Substitutions in a minibinder against 6-carboxy-5,6,7,8-tetrahydropterin synthase

The target is 6-carboxy-5,6,7,8-tetrahydropterin synthase from Elusimicrobiota.

Target sequence: MLLKLKRKFSSAHRLPDYDGECNNLHGHTWVVEFIIEGETKESGMVEDFKTLKPLLDSVLPDHKYLNDFVQNPTAENMVKYIYDNAAKLLTQRGLKLKQVELWENENASAIFQAY

Starting binder: SLLDDLGRITPEEGERRVLDYLAAAGRSNVEEAARRLKQAIVVHLLDRPGAEPEPEFPPATQRVVNRVFRVLDRARREARAAQ

Here is the predicted structure of the unmutated complex.
Amino acid sequence: MLLKLKRKFSSAHRLPDYDGECNNLHGHTWVVEFIIEGETKESGMVEDFKTLKPLLDSVLPDHKYLNDFVQNPTAENMVKYIYDNAAKLLTQRGLKLKQVELWENENASAIFQAY
Amino acid sequence: SLLDDLGRITPEEGERRVLDYLAAAGRSNVEEAARRLKQAIVVHLLDRPGAEPEPEFPPATQRVVNRVFRVLDRARREARAAQ
Repeated sequence: MLLKLKRKFSSAHRLPDYDGECNNLHGHTWVVEFIIEGETKESGMVEDFKTLKPLLDSVLPDHKYLNDFVQNPTAENMVKYIYDNAAKLLTQRGLKLKQVELWENENASAIFQAY
Repeated sequence: SLLDDLGRITPEEGERRVLDYLAAAGRSNVEEAARRLKQAIVVHLLDRPGAEPEPEFPPATQRVVNRVFRVLDRARREARAAQ
């Protein structure tokens, strides 16, 4: 059974331009979608959404300066960072993180998938 | 405080205040002090009314914040290299 959860967080970051200087500090609101695989339990649930939401929020760098966490905080690098941290927590609960999708804007996303 | 003045000071005054803050923290604490100040500025900027869905900073605030983050990131790199 697959669950999909959509979360949001806001952060600030700077990306170096092509001459190596860091550009303007930019604020950004990210939309992230998690696809989680697990077995449906006798309760009729894989896991309670009220449990999953704060667990997933705990790995999101909300209100953070991303450059202190990731050298180059592109959508591609951020989605991998989020995947790695969320997968650790979900594996401890007997759940498999299949995919994370991180939306840079309404038209473009980066996806990191499990092997 | 620096946070309250980000829209009212020059980039040069912002840099001066940051350098004073780092000097007061002491050489062994520069990396942590820089991290704390960057974090505090980000929280302040993102908690502003009307910041959703894309935060836009007023031009005067943007100029000061750009200078301040440049100084803080440089100070962090230099403190790390000295270790």

All structures and outcomes here are computed predictions, and none has been measured in an experiment.

1. Changing binder Asp73 to Arg ranks worse than the starting design, our initial baseline. On helix 4, the aspartate forms a salt bridge with target Arg14 and a hydrogen bond with target Tyr65. Arginine loses both and puts a positive charge beside Arg14, so repulsion probably replaces attraction.

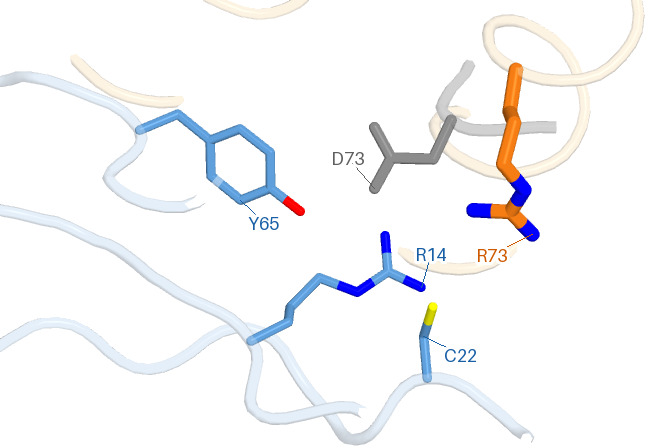
Asp73 to Arg, with the old side chain gray, the new one orange, and target Arg14, Cys22 and Tyr65 blue. In every panel, a dashed line is a polar contact in that particular model; the description keeps to bonds found in a majority of the models.

2. Gln62 to Leu, also on helix 4, is predicted to be neutral, and the baseline stands. A hydrogen bond to the backbone of target Leu25 gives way to contact with target Asn24. Other contacts shift too, and gains and losses may cancel.

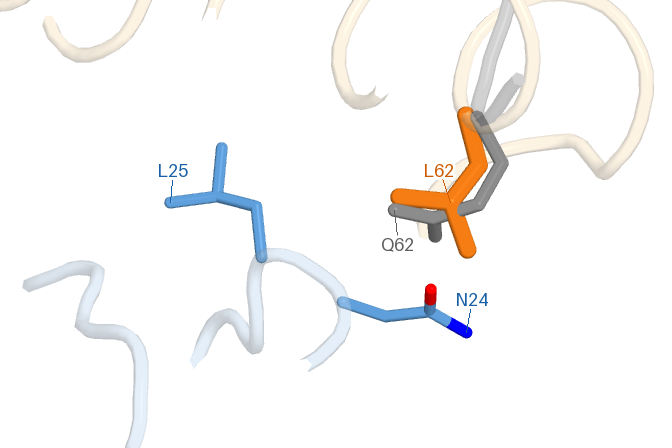
Gln62 to Leu beside target Asn24 and Leu25.

3. Phe69 to Trp ranks about level and is not kept. This helix 4 phenylalanine already rests against target Leu25 and Tyr65. Tryptophan adds contact with target Arg14 and a hydrogen bond to Tyr65, perhaps offset by losses that include the salt bridge from binder Lys38 to target Asp68.

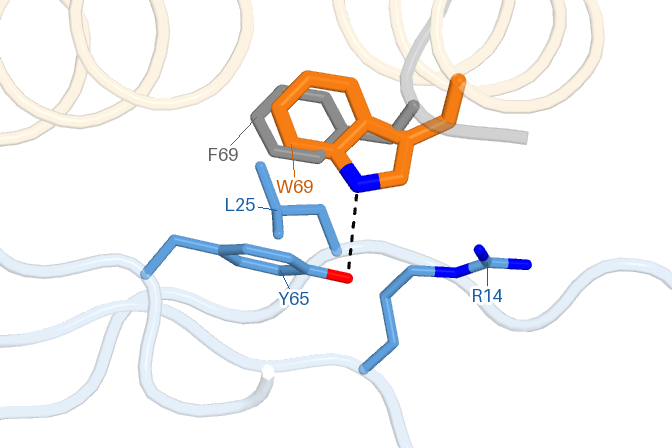
Phe69 to Trp with target Arg14, Leu25 and Tyr65.

4. Asp47 to Ala on helix 3, together with Asn66 to Asp on helix 4, underperforms in silico. Alanine gives up a hydrogen bond to target His63. Asp66 still touches target Asn24 and bonds to the target's Leu25 backbone, but loses the hydrogen bond to Asn24. Either substitution could be responsible, and both are dropped.

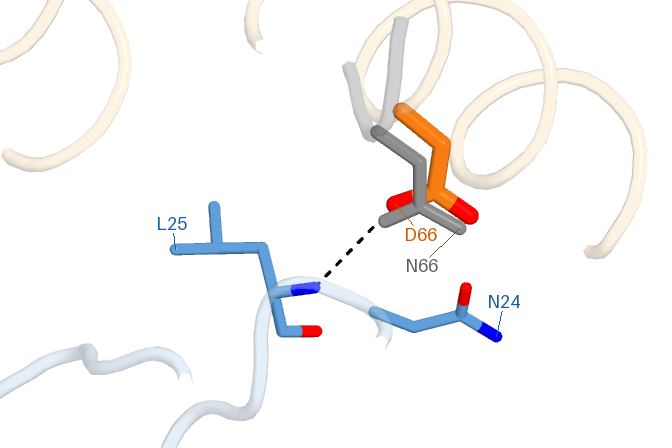
Asn66 to Asp beside target Asn24 and Leu25.

5. Phe57 to Asp, in the loop between helices 3 and 4, is predicted to be deleterious. The ring lies against target Leu25, whereas aspartate finds no steady partner. A short, charged side chain is presumably poor cover for that leucine, and Phe57 stays.

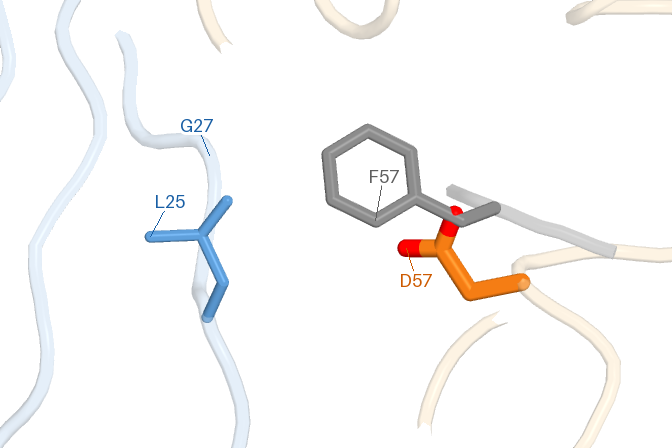
Phe57 to Asp near target Leu25 and Gly27.

6. Pro55 to Lys, in the same loop, ranks better and becomes the baseline. Proline touches target Gly27, while lysine makes no lasting contact. Nearby, binder Pro53 trades its backbone hydrogen bond to target Thr29 for contact with target Ser10 and His28, and binder Glu54 bonds to the Thr29 backbone. Removing the rigid proline may let the loop settle more favorably.

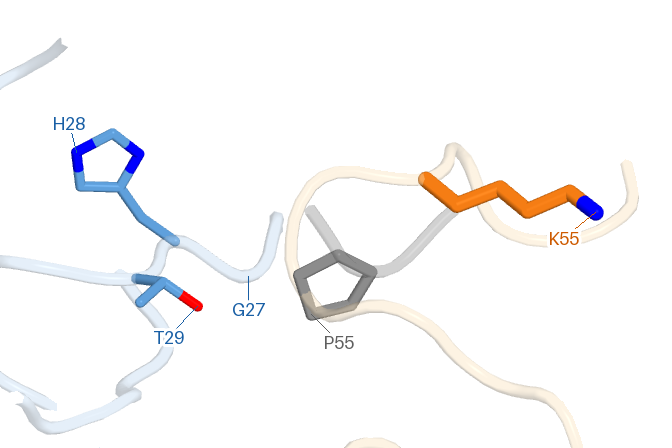
Pro55 to Lys with target Gly27, His28 and Thr29.

7. With Val42 to Ala on helix 3, the candidate is predicted to bind better, and the substitution is carried forward. Valine touches target Ala12, His63, Lys64 and Tyr65, while alanine reaches only Tyr65. However, binder Gln39 gains a hydrogen bond to the Tyr65 backbone, and binder Leu45 now meets target Leu25 and His26. The smaller side chain plausibly lets the helix seat more closely.

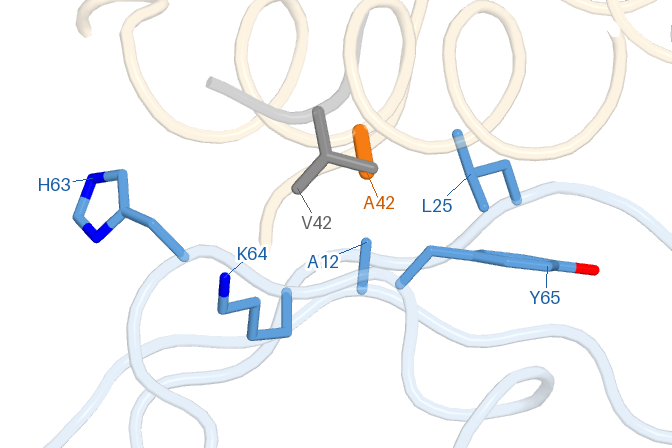
Val42 to Ala among target Ala12, Leu25, His63, Lys64 and Tyr65.

8. Leu46 to Ile on helix 3 leaves the ranking essentially unchanged, so leucine stays. Both isomers touch target Ser10, Ser11, Ala12 and His63, though isoleucine misses target Gly27 and the salt bridge from binder Arg76 to target Asp68 disappears. This patch seems to accept either hydrophobic shape.

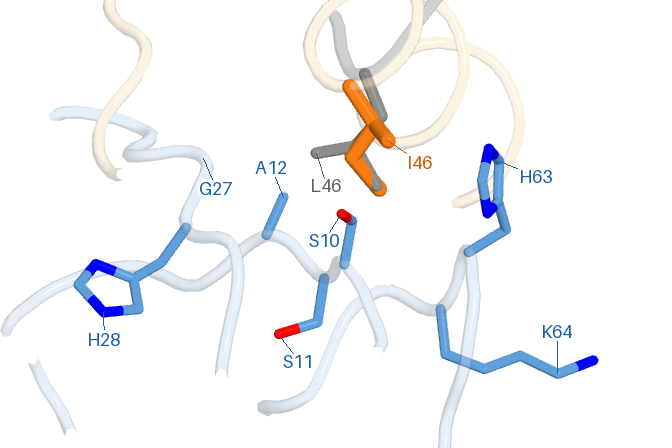
Leu46 to Ile with target residues including Ser10, Ser11, Ala12, Gly27 and His63.

9. Lys38 to Gln on helix 3, paired with Ala51 to Asp in the loop, outperforms the baseline in silico, and both are adopted. Residue 38 touches target Tyr65 before and after, residue 51 has no steady partner in either form, and binder Pro53 loses contact with target His28. These contacts do not explain the gain, and neither substitution can be credited alone.

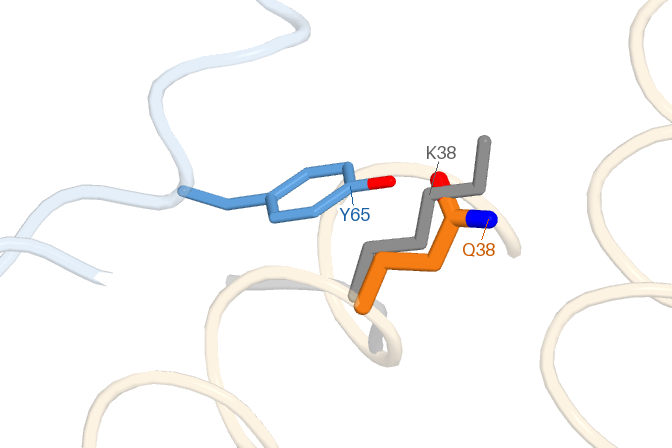
Lys38 to Gln beside target Tyr65.

10. Ala42 to Leu ranks worse than this new baseline. Leucine reaches beyond target Tyr65 to Ala12 and Lys64. Meanwhile, binder Gln39 loses its hold on target Lys64 and the Tyr65 backbone, and binder Leu45 leaves target His26. The added bulk appears to wedge its neighbors away.

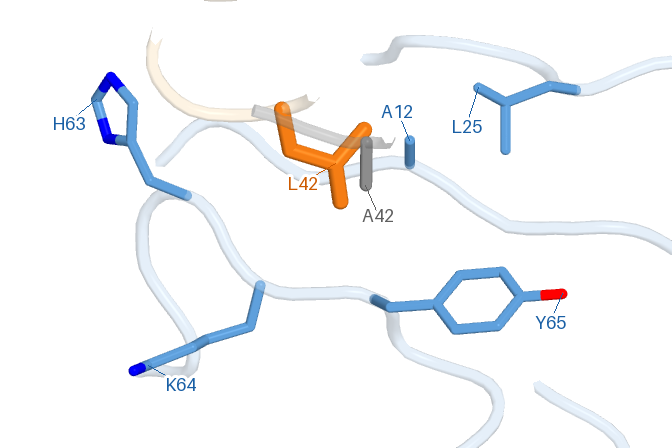
Ala42 to Leu among target Ala12, Leu25, His63, Lys64 and Tyr65.

11. Combining Arg35 to Lys with Ala42 to Phe, both on helix 3, is predicted to be strongly deleterious. Arg35 only grazes target Asp68, and lysine has no stable contact. Phenylalanine spreads over target Ala12, His63, Lys64 and Tyr65, while binder Gln38 and Gln39 lose contacts along that stretch. Crowding at 42 is the likely cause, although this pair does not isolate it.

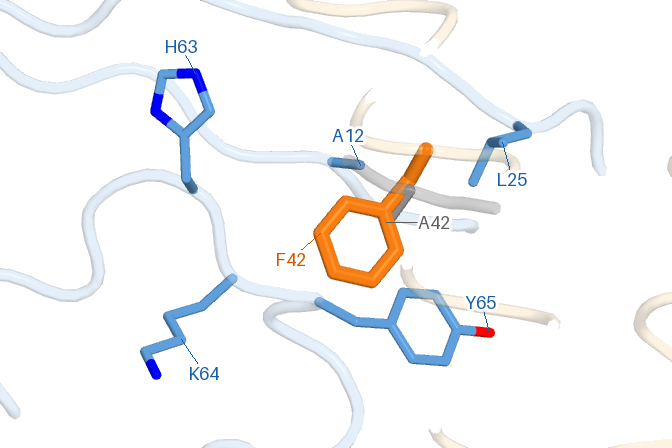
Ala42 to Phe among target Ala12, Leu25, His63, Lys64 and Tyr65.

12. The Gln38 to Trp candidate is predicted to bind worse. Tryptophan keeps the contact with target Tyr65 and adds one with target Asp68, so no lost contact explains the result. One possibility is that a large, mostly nonpolar ring shields that carboxylate from water.

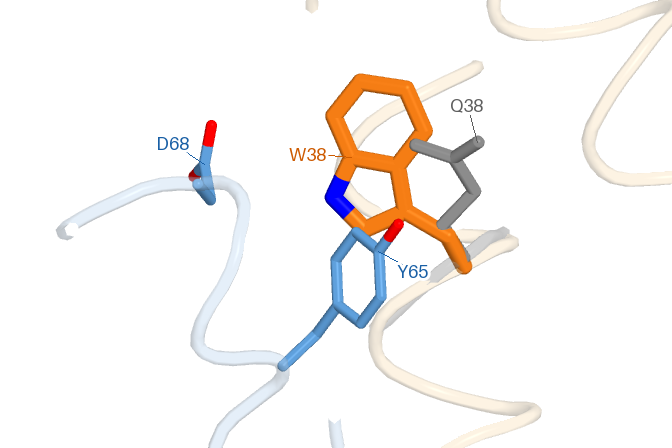
Gln38 to Trp with target Tyr65 and Asp68.

13. Ala42 to His ranks far worse. Alanine sits against target Tyr65, but with histidine the binder cannot be placed reliably, leaving no new contacts to interpret. The result is consistent with too little room for a ring.

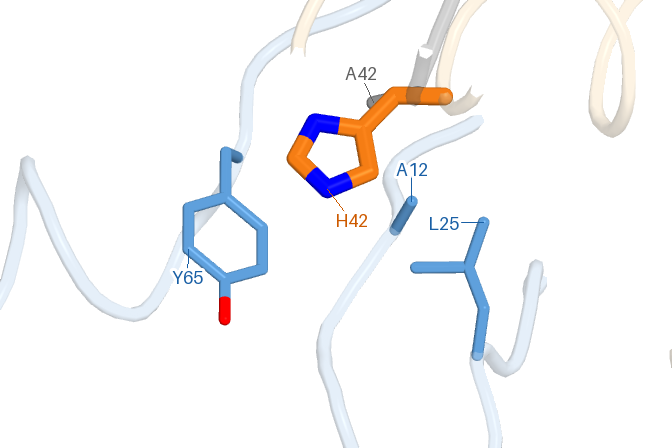
Ala42 to His with target Ala12, Leu25 and Tyr65.

14. Gln39 to Glu on helix 3 plus Asn66 to Ser on helix 4 is predicted to be neutral, and neither is kept. Residue 39 exchanges hydrogen bonds to the backbone of target His63 and Tyr65 for a salt bridge with target Lys64. The shorter serine loses the hydrogen bond to target Asn24 and merely brushes it and neighboring Asn23. The new charge pair may compensate for the missing bonds.

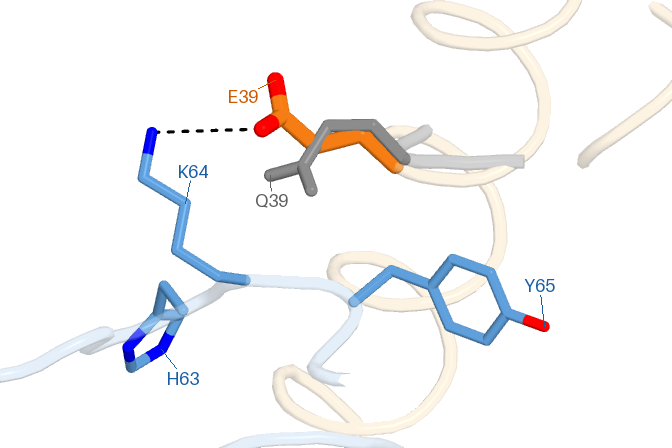
Gln39 to Glu beside target His63, Lys64 and Tyr65.

15. Leu45 to Phe on helix 3 underperforms in silico. The ring retains target Leu25 and His26 and extends to target Ala12 and Gly27, while binder Leu46 loses its own contact with Gly27. The larger side chain may be competing with its neighbor for space.

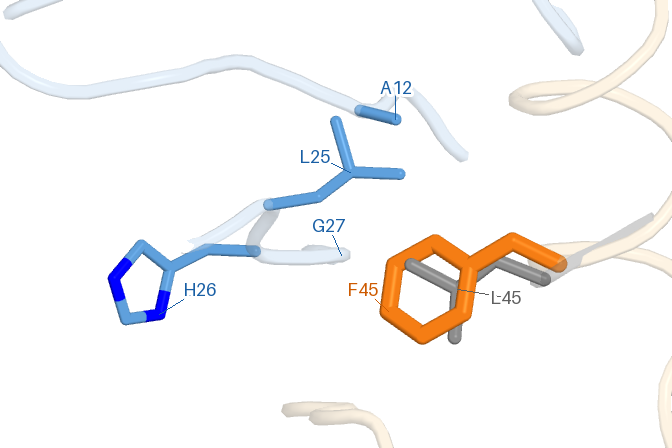
Leu45 to Phe with target Ala12, Leu25, His26 and Gly27.

16. Ile41 to Trp on helix 3, with Glu54 to Asp in the loop, ranks about the same, leaving the baseline in place. Either residue at 41 only skims target Leu25. Aspartate preserves glutamate's hydrogen bonds to target His26 and His28, though it no longer lies against His28, suggesting that a shorter acid can serve here.

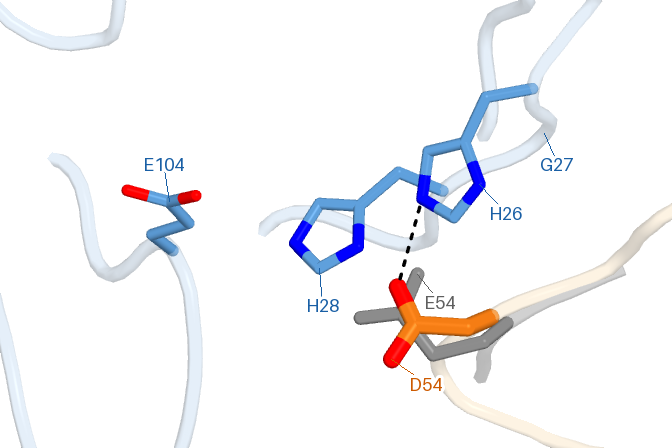
Glu54 to Asp near target His26, Gly27, His28 and Glu104.

17. Gln38 to Ile together with Glu54 to Thr is predicted to be neutral and is not adopted. Isoleucine maintains contact with target Tyr65. Threonine loses the hydrogen bonds to target His26 and His28 and only just reaches the surface. Those bonds may contribute little, or isoleucine may mask their loss.

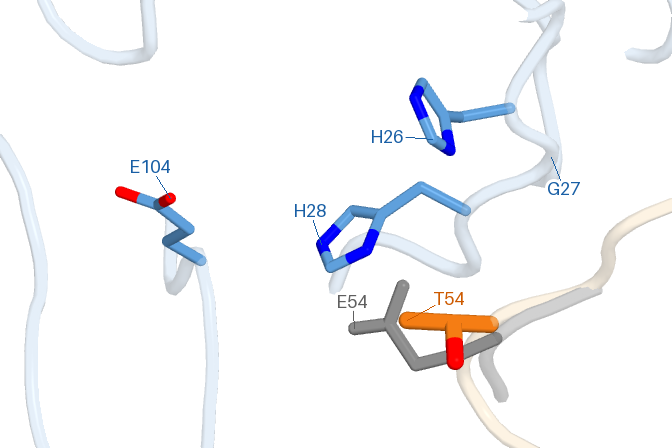
Glu54 to Thr near target His26, Gly27, His28 and Glu104.

18. With Ala42 to Met, the design is predicted to bind far worse. Methionine adds target Ala12, His63 and Lys64 to alanine's contact with Tyr65. Binder Gln39 again loses Lys64 and its bond to the Tyr65 backbone, and binder Leu46 loses Ala12. Even a flexible side chain seems too bulky here.

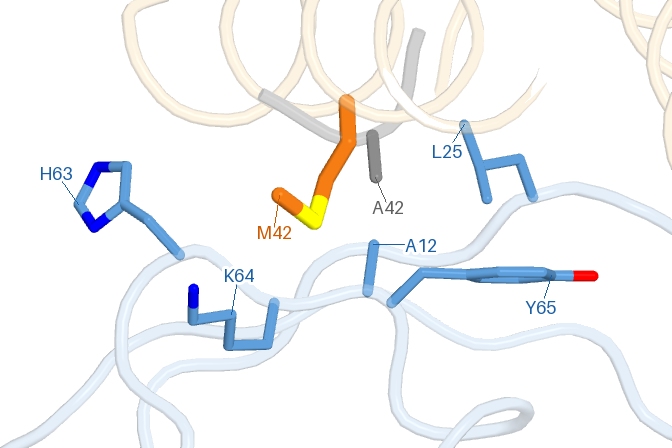
Ala42 to Met among target Ala12, Leu25, His63, Lys64 and Tyr65.

The best design overall is candidate 9, which carries Lys38 to Gln, Val42 to Ala, Ala51 to Asp and Pro55 to Lys. It ranks far better than the start, and its interface is predicted with confidence.

Final binder: SLLDDLGRITPEEGERRVLDYLAAAGRSNVEEAARRLQQAIAVHLLDRPGDEPEKEFPPATQRVVNRVFRVLDRARREARAAQ

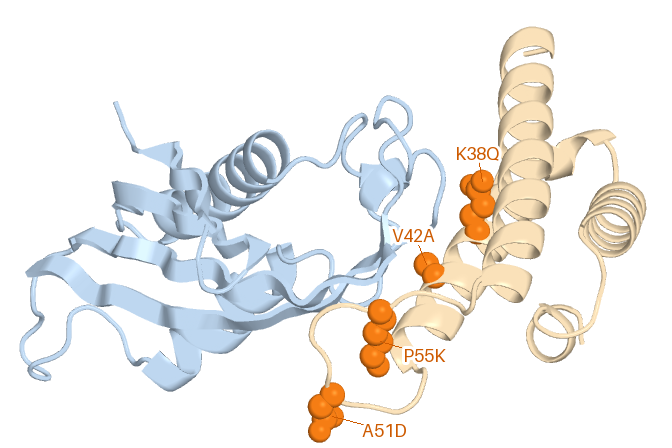
The final complex, with the target pale blue, the binder pale orange and side chains that differ from the start as orange spheres.

The predictions most clearly favor a small side chain at binder position 42, facing target Tyr65. Alanine outranks every larger residue tried, even those that touch more of the target. Along the same helix, they favor Leu45 against target Leu25 and His26, and leucine or isoleucine at 46 against target Ser10 through Ala12 and His63. Binder Gln39 supplies hydrogen bonds to the target backbone, although glutamate is tolerated alongside Ser66. Gln38 and Asp51 are supported only as a pair.

In the binder's loop, the predictions prefer lysine to proline at 55 and phenylalanine to aspartate at 57. An acid at 54 bonds to target His26 and His28 but may be dispensable. On helix 4, the favored design has Val65 and an aromatic residue at 69 over target Leu25, Asn66 bonding to target Asn24, and complementary charges, with binder Asp73 facing target Arg14 and binder Arg76 facing target Asp68. By these predictions, the things to avoid are a positive charge at 73, tryptophan at 38, phenylalanine at 45, Ala47 combined with Asp66 and, above all, bulk at 42.